Designing a nanobody against an archaeal rubrerythrin

The target was a rubrerythrin family protein from a Candidatus Lokiarchaeota archaeon.

Target sequence: MSVVIENLKEALNGESNAKRKYELYAEKAMEENHPEIAHLFKAVSFAESIHIKNHTRALSLLIDSEANLDEFVHVDEVALREKIGDTVSNLEDAIEGETYETKQMYKQFEKNAKSLGNEVAELSFSLARDAEEVHADLFSTYSKHLTKGKSIAKRKIYVCKICGNVEFEEPPENCPVCDHSKTFFEEIDTPN

Starting nanobody: EVQLVESGGGLVQPGGSLRLSCTTSTSISTFNIIGWYRQAPGKQRELVASITSAGRINYADSMKGRFTISRDNARNTVFLEMNNLTTEDTAVYYCNAKYLSPSFTVTNYWGQGTQVTVSS

Here is the predicted structure of the unmutated complex.
């Protein structure tokens, strides 16, 4: 069994849990009257779905069949809901998780796929890694505004459907993470 | 058709320096990963250094501090600066580029290679 298969399954489980967690964090942010932070959580949750799509495609190609995520992905909704804090603590948790993914998990997974010559998985991990760094930076910026009592500007938010990069207001002509056309950016509606 | 053309190889004394160039027939920013591999006689091909389209650089551990990868988008060229060369750096050096399509298909491009020989 290839270590790349295990890495893809682990990434899919982590991304699926993160996606659901950020949806719940968006709900909490709305309850606490932080709609702009809720908007960011919703957008990053959508970005995680892009990583899930890419990793699922890479896994399916590697196993030469359609991957069934139900067999190895576990999203424990009750456990996630019990761990939801206030929006400040939820942002801190999001920063920690995205930083771990960028600096440890995807770094190792990309290295493994590269050394074993699995180029689809290598690129899937590489794109996720670079996009997660953007996510961590955005969460960090929003966390600083919230903790310092600064208002957060209402902004259009776009997500690249190729890599999960997040851009505000107007996407650039080419995605700075994957270089694909701005036509692949999708605007994420405000919550509610 | 995408073409990668390496240049800059040759014979150099131990402790010397070389700069390799790889010129691409299309924009180098298009490639999701572009960089250098090498293959010494009797050894497997190994990564030397690479750059992602986002600009993130990766060096193989054995190249730390001696080799520098850079790119010039205007000239469609990626460079490898090699310093403090030793006989163990003798190899054929290959430019490699990976492109991921919007439909999630990977195309892998290789140059023909350029010989680097470190000898006194």
């Amino acid at each position: 069994m290839s270590v790349v298969i295990e890495n893809l399954k682990e990434a899919l489980n982590g991304e699926s849990n993160a996606k659901r967690k950020y949806e719940l964090y968006a709900e909490k942010a709305m309850e606490e009257n932080h709609p702009e932070i809720a908007h960011l959580f919703k957008a990053v949750s959508f970005a995680e779905s892009i990583h899930i799509k890419n990793h699922t495609r890479a896994l399916s190609l590697l196993i030469d069949s359609e991957a069934n995520l139900d067999e190895f992905v576990h999203v424990d909704e009750v456990a996630l809901r019990e761990k939801i804090g206030d929006t400040v603590s939820n942002l801190e948790d999001a920063i920690e998780g995205e930083t771990y993914e960028t600096k440890q998990m995807y770094k190792q997974f990309e290295k493994n796929a590269k050394s074993l010559g699995n180029e689809v998985a290598e690129l899937s991990f590489s794109l996720a890694r670079d996009a997660e760094e953007v996510h961590a930076d955005l969460f960090s910026t929003y966390s600083k505004h919230l903790t310092k009592g600064k208002s957060i500007a209402k902004r259009k938010i776009y997500v690249c459907k190729i890599c999960g990069n997040v851009e505000f207001e107007e996407p650039p002509e080419n995605c700075p993470v994957c270089d694909h056309s701005k036509t692949f950016f999708e605007e994420i509606d405000t919550p509610n | 058709e995408v073409q990668l053309v390496e240049s800059g190889g040759g014979l150099v004394q131990p402790g010397g320096s070389l700069r390799l160039s790889c010129t691409t027939s299309t924009s180098i920013s298009t490639f999701n990963i572009i960089g250098w591999y090498r293959q010494a006689p009797g050894k497997q091909r190994e990564l030397v250094a690479s750059i992602t389209s986002a600009g993130r650089i990766n060096y193989a551990d054995s190249m730390k501090g001696r080799f520098t990868i850079s790119r010039d988008n205007a000239r469609n060229t990626v460079f490898l600066e090699m310093n403090n060369l030793t006989t163990e750096d003798t190899a054929v050096y290959y430019c490699n580029a990976k492109y991921l399509s919007p439909s999630f298909t990977v195309t892998n491009y290789w140059g023909q290679g350029t010989q680097v020989t470190v000898s006194s």

The site combined a helical surface, including target E110, E119, L123, S126 and D130, with a loop around target C178 and H180. Residues are numbered sequentially along each chain, not by an antibody scheme. All structures and differences in binding were computed, and none was measured. Each step changed the binder and compared it with the reference, the best design so far, which only an improvement could replace.

The first step made I33→L/A54→K, and predicted affinity fell sharply. In CDR1, leucine kept isoleucine's packing against target E122 and L123. In CDR2, lysine still lay against target D130, adding a hydrogen bond to its backbone and a salt bridge to target E133. These contacts did not explain the fall.

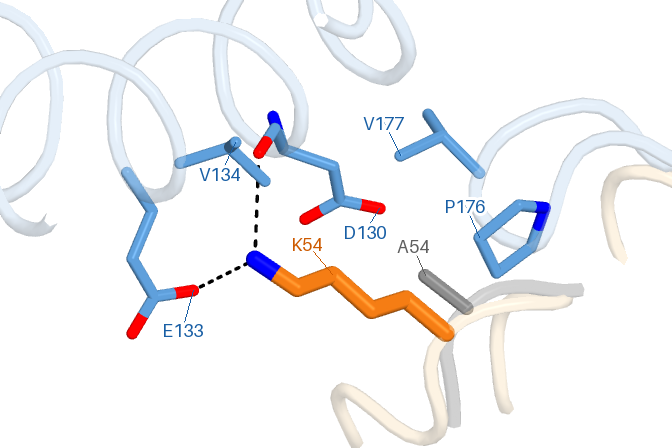
A54→K near target D130 and E133, with the old side chain gray, the new one orange and target residues blue. The close-ups each come from a single predicted structure, whose polar contacts are dashed; a bond that most other predictions lack is treated as absent in the text.

With S29→G/L100→N, the binder was a weaker predicted hit than the reference. Position 29 hardly reached the target either way. In CDR3, asparagine kept the backbone hydrogen bond to target H180 but lost leucine's packing on target L123, perhaps because a polar amide suits that nonpolar neighbor poorly.

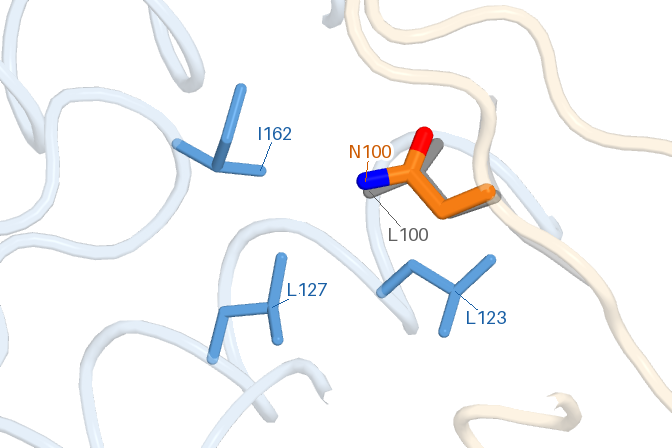
L100→N beside target L123, L127 and I162.

S53→T/R56→K/Y99→N/N108→G was computed to reduce affinity greatly. The original residues had held, respectively, the target's V177 backbone, its E110, S126 and D130, its H180, and its E119. The variant could not be placed reliably, so no single change could be blamed.

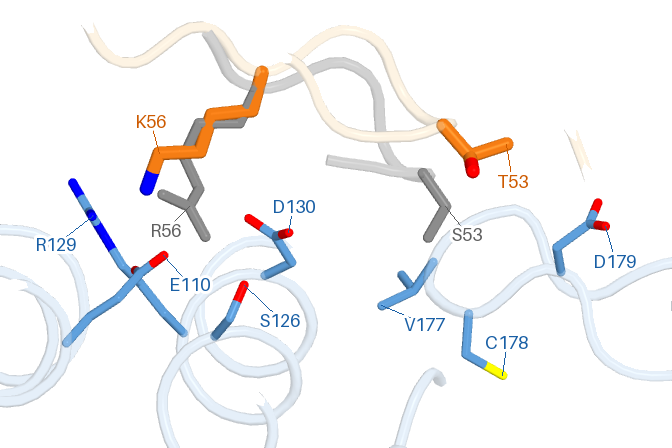
R56→K and S53→T laid onto the reference pose, near target E110, D130 and V177.

Predicted affinity stayed about the same with S29→E/S103→T. Glutamate, like serine, only grazed target D179, and neither residue at 103 made lasting contact, consistent with both lying at the margin of the interface.

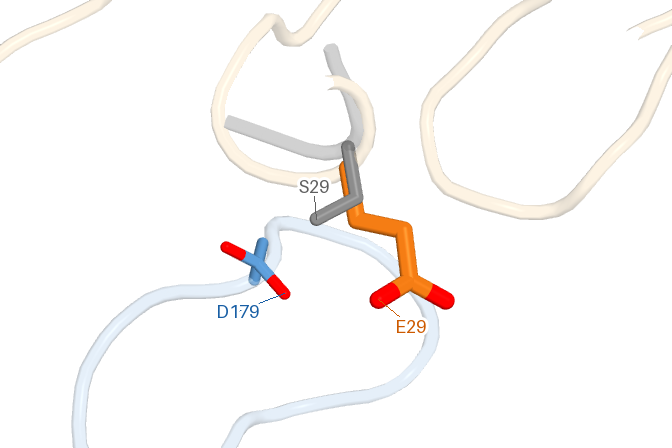
S29→E near target D179.

S53→E/A54→L gave a much weaker predicted hit. Serine had bonded to the backbone of target V177, and alanine had rested on target D130. No dependable pose emerged, though added negative charge and bulk might both be unwelcome so near target D179 and D130.

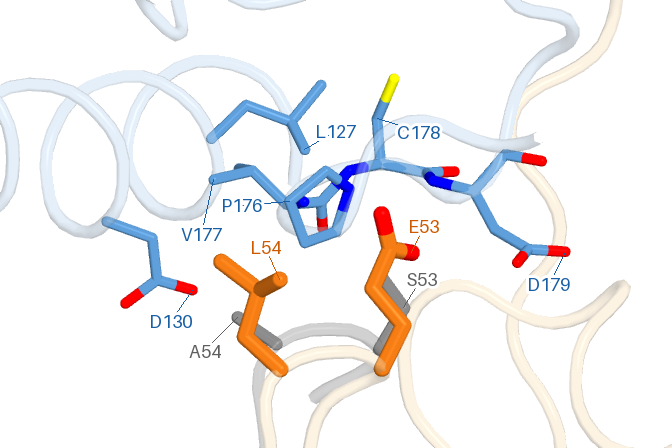
S53→E and A54→L laid onto the reference pose, near target D130, V177 and D179.

T30→I/T105→E enhanced modelled affinity and became the reference. Isoleucine brushed target D179, as threonine had, while the CDR3 glutamate came just within reach of target R57. Charge attraction may have helped, but such faint contacts left the gain largely unexplained.

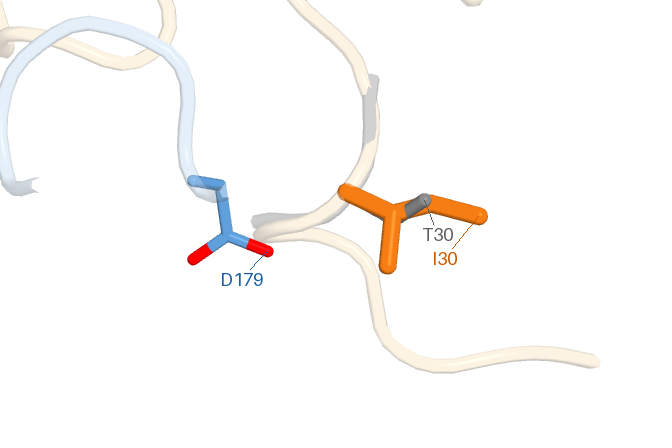
T30→I near target D179.

Predicted affinity rose with S53→R/Y99→R/S103→E/N108→S, and all four changes were carried forward. Binder R53 traded serine's hydrogen bond to the target V177 backbone for one to that of C175, and lay along target P176, V177 and D179. Both new arginines formed salt bridges with target D179, R99 giving up tyrosine's packing on target H180. Binder E103 gained a backbone hydrogen bond to target R57, and S108 kept the bond to target E119. Positive charge plausibly suited the acidic loop, although no change was tested alone.

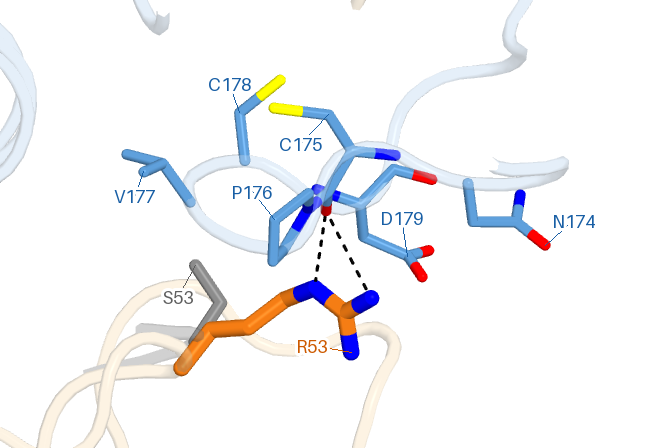
S53→R beside the target loop from N174 to D179.

The binder with S29→R/K98→E was a weaker predicted hit. Position 29 remained peripheral. In CDR3, lysine had lain across target E119, E122 and L123; glutamate lost that packing and put negative charge beside two carboxylates, making repulsion a likely cause.

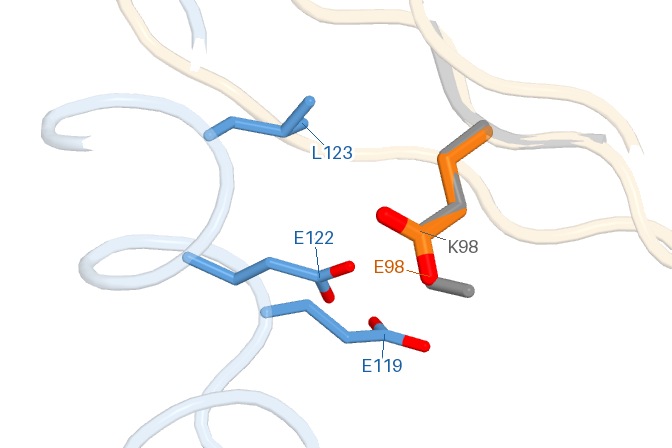
K98→E beside target E119, E122 and L123.

F104→Y/S108→K reduced computed affinity. Phenylalanine had nestled against target N54, R57, A58 and V120. Tyrosine hydrogen-bonded to target K53 and N54 but left A58 and V120, while lysine replaced serine's hydrogen bond to target E119 with a salt bridge. The new polar contacts may not have repaid the lost nonpolar packing.

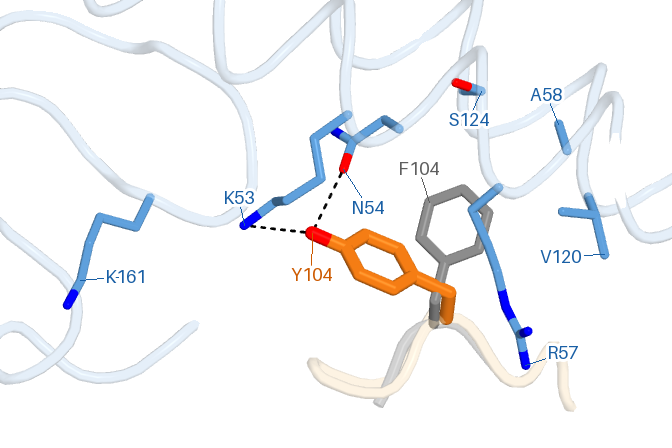
F104→Y among target K53, N54, R57, A58 and V120.

Predicted affinity was far lower with R56→H/E103→Q. In CDR2, arginine had bridged target E110 and D130 and bonded to both the side chain and backbone of target S126. Histidine, shorter and mostly neutral, hydrogen-bonded to target D130 and E133 but made neither salt bridge. Glutamine also lost the contact with target R57, so both changes may have contributed.

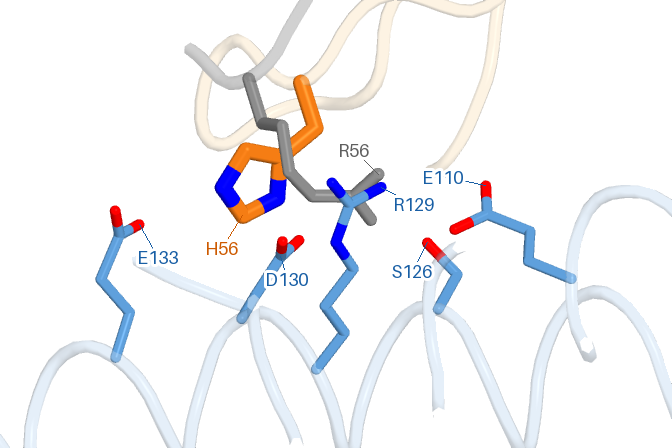
R56→H among target E110, S126, D130 and E133.

N32→K/F104→G produced a weaker predicted hit. In CDR1, lysine exchanged asparagine's hydrogen bond to the target C178 backbone for contacts with target L123, S126, L127 and D130, and binder R99 lost its salt bridge. Glycine removed the aromatic packing at 104, which the lysine's new contacts may have been unable to offset.

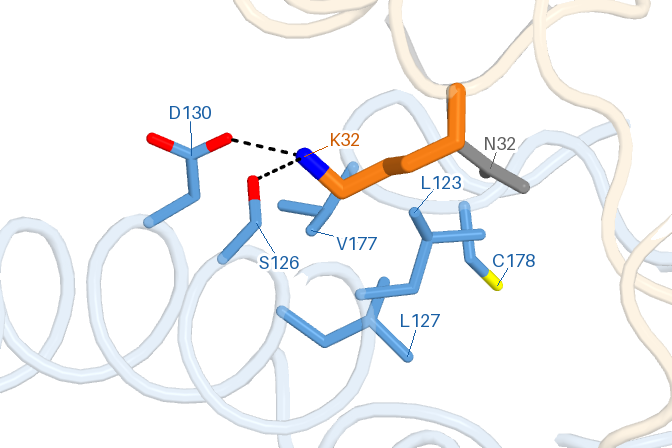
N32→K near target L123, S126, D130 and C178.

R56→K/K98→L/R99→S/S108→R was strongly affinity-reducing in the model. Binder K56 kept both salt bridges but lost the bond to the target S126 backbone. Leucine no longer reached target L123, and serine gave up the salt bridge to target D179. Binder R108 paired with target E119 and E122, apparently without making up for these losses.

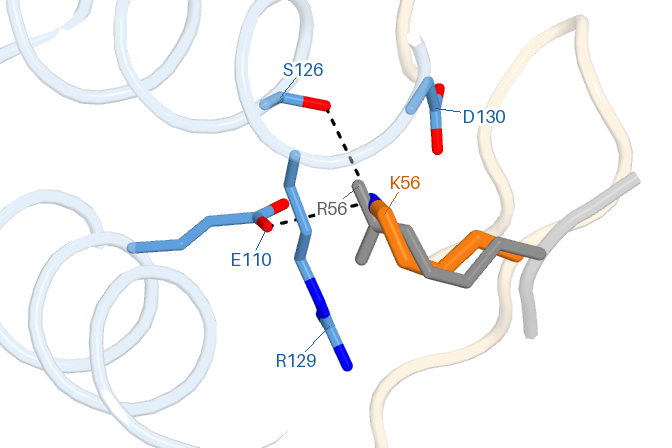
R56→K among target E110, S126, R129 and D130.

With I30→V/R56→Y, expected affinity was lower. Valine preserved the packing that isoleucine by then made on target D179. Tyrosine merely leaned on target R129, with none of arginine's salt bridges or hydrogen bonds, which made position 56 the likelier cause.

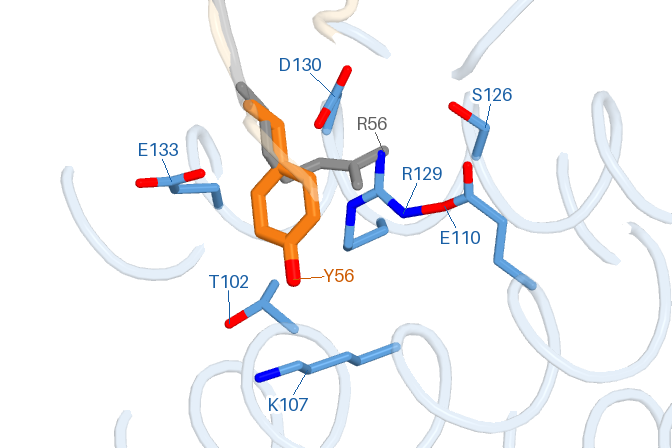
R56→Y near target E110, S126, R129 and D130.

I30→T/A54→S made the binder a far weaker predicted hit. Threonine drew back from target D179. Serine hydrogen-bonded to target D130, where alanine had packed, but binder T52 lost its own bond to that residue, and framework D61 lost a salt bridge to target K111. Even a small addition at 54 may have disturbed the fit, although the reversal at 30 could also have mattered.

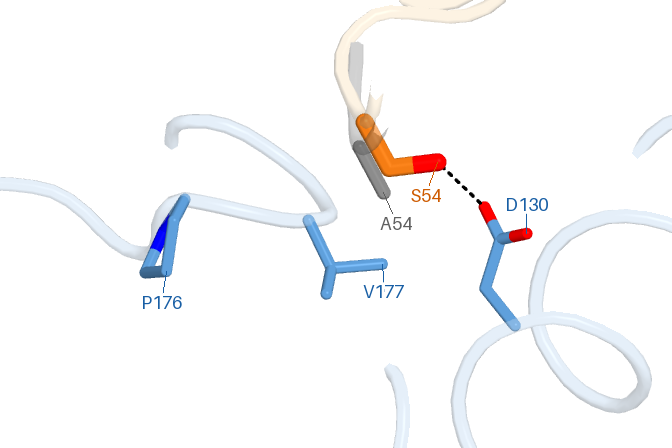
A54→S beside target D130, P176 and V177.

R56→K/L100→F cut computed affinity steeply. This time lysine held target S126 and D130 but missed E110. Phenylalanine packed against target R57, V120 and L123, yet the backbone bond from position 100 to target H180 disappeared. The larger ring may have shifted CDR3 while the lysine anchored CDR2 less well.

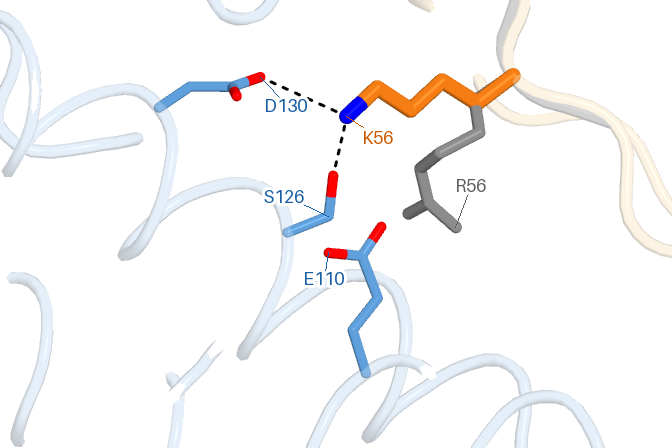
R56→K near target E110, S126 and D130, with the reference binder laid onto the new pose.

Predicted affinity was much lower with K98→R/F104→A. Arginine stayed against target E119 and formed a salt bridge with E122, but left L123. Alanine retained only target R57 among phenylalanine's partners. As with glycine, removing the ring was a plausible cause, though it was not isolated.

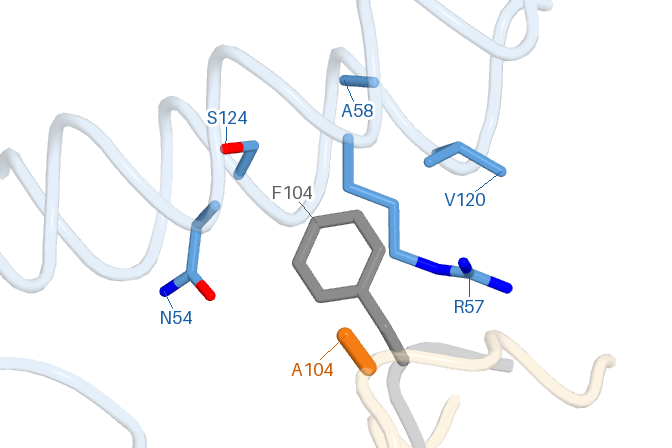
F104→A among target N54, R57, A58 and V120.

The binder with N58→D/L100→V was a stronger predicted hit and became the reference. In CDR2, asparagine had only skimmed target K114; aspartate formed a salt bridge with target R129, despite lying near target E110. Valine kept the backbone bond to target H180. Meanwhile binder F104 moved from target R57 and A58 onto L123, S124 and L127. Either the new charge pair or this repacking could account for the gain.

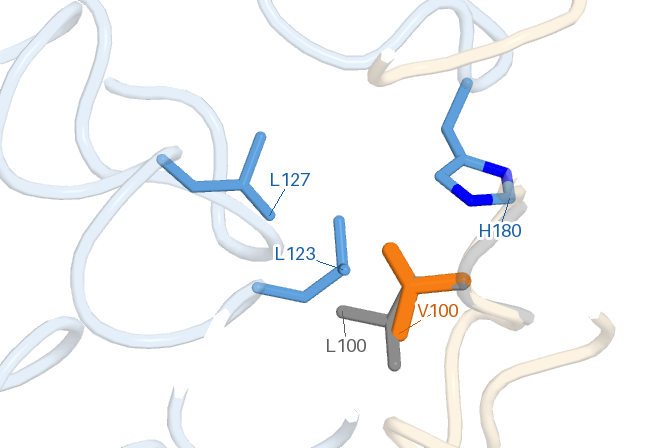
L100→V near target L123, L127 and H180.

That design was the best overall, with a confidently modelled interface and far better predicted binding than the start. It carried T30→I/S53→R/N58→D/Y99→R/L100→V/S103→E/T105→E/N108→S.

Final nanobody: EVQLVESGGGLVQPGGSLRLSCTTSTSISIFNIIGWYRQAPGKQRELVASITRAGRIDYADSMKGRFTISRDNARNTVFLEMNNLTTEDTAVYYCNAKRVSPEFEVTSYWGQGTQVTVSS

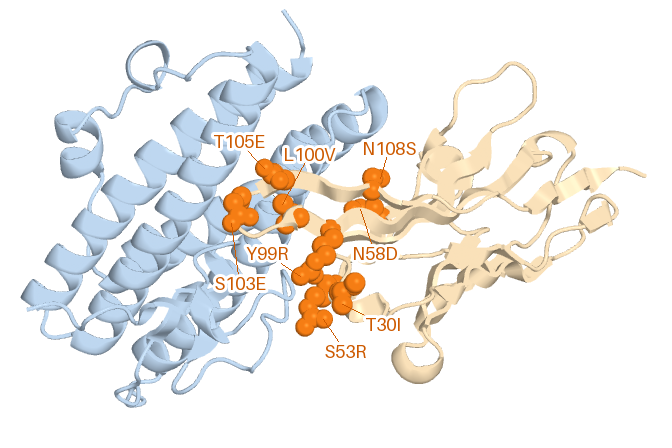
The final complex, target pale blue and binder pale orange, with side chains that differ from the start as orange spheres.

Because changes always came in groups, the preferences at individual positions remain inferences. In CDR2, the predictions favor arginine at 56 to span target E110, S126 and D130, with T52 and a small alanine at 54 beside that aspartate. They favor arginines at binder 53 and 99 facing target D179, and lysine at 98 over target E119 and E122. Acidic residues at binder 58 and 105 suit target R129 and R57, respectively. In CDR3, phenylalanine at 104 and V106 cover the nonpolar patch around target L123, while a compact aliphatic residue at 100 is compatible with the backbone bond to target H180. Binder N32 holds the target C178 backbone, and S108 bonds to target E119. The predictions argue against replacing binder R56 or F104, enlarging A54, or placing negative charge at 53 or 98, and against trading established contacts simply to gain another salt bridge.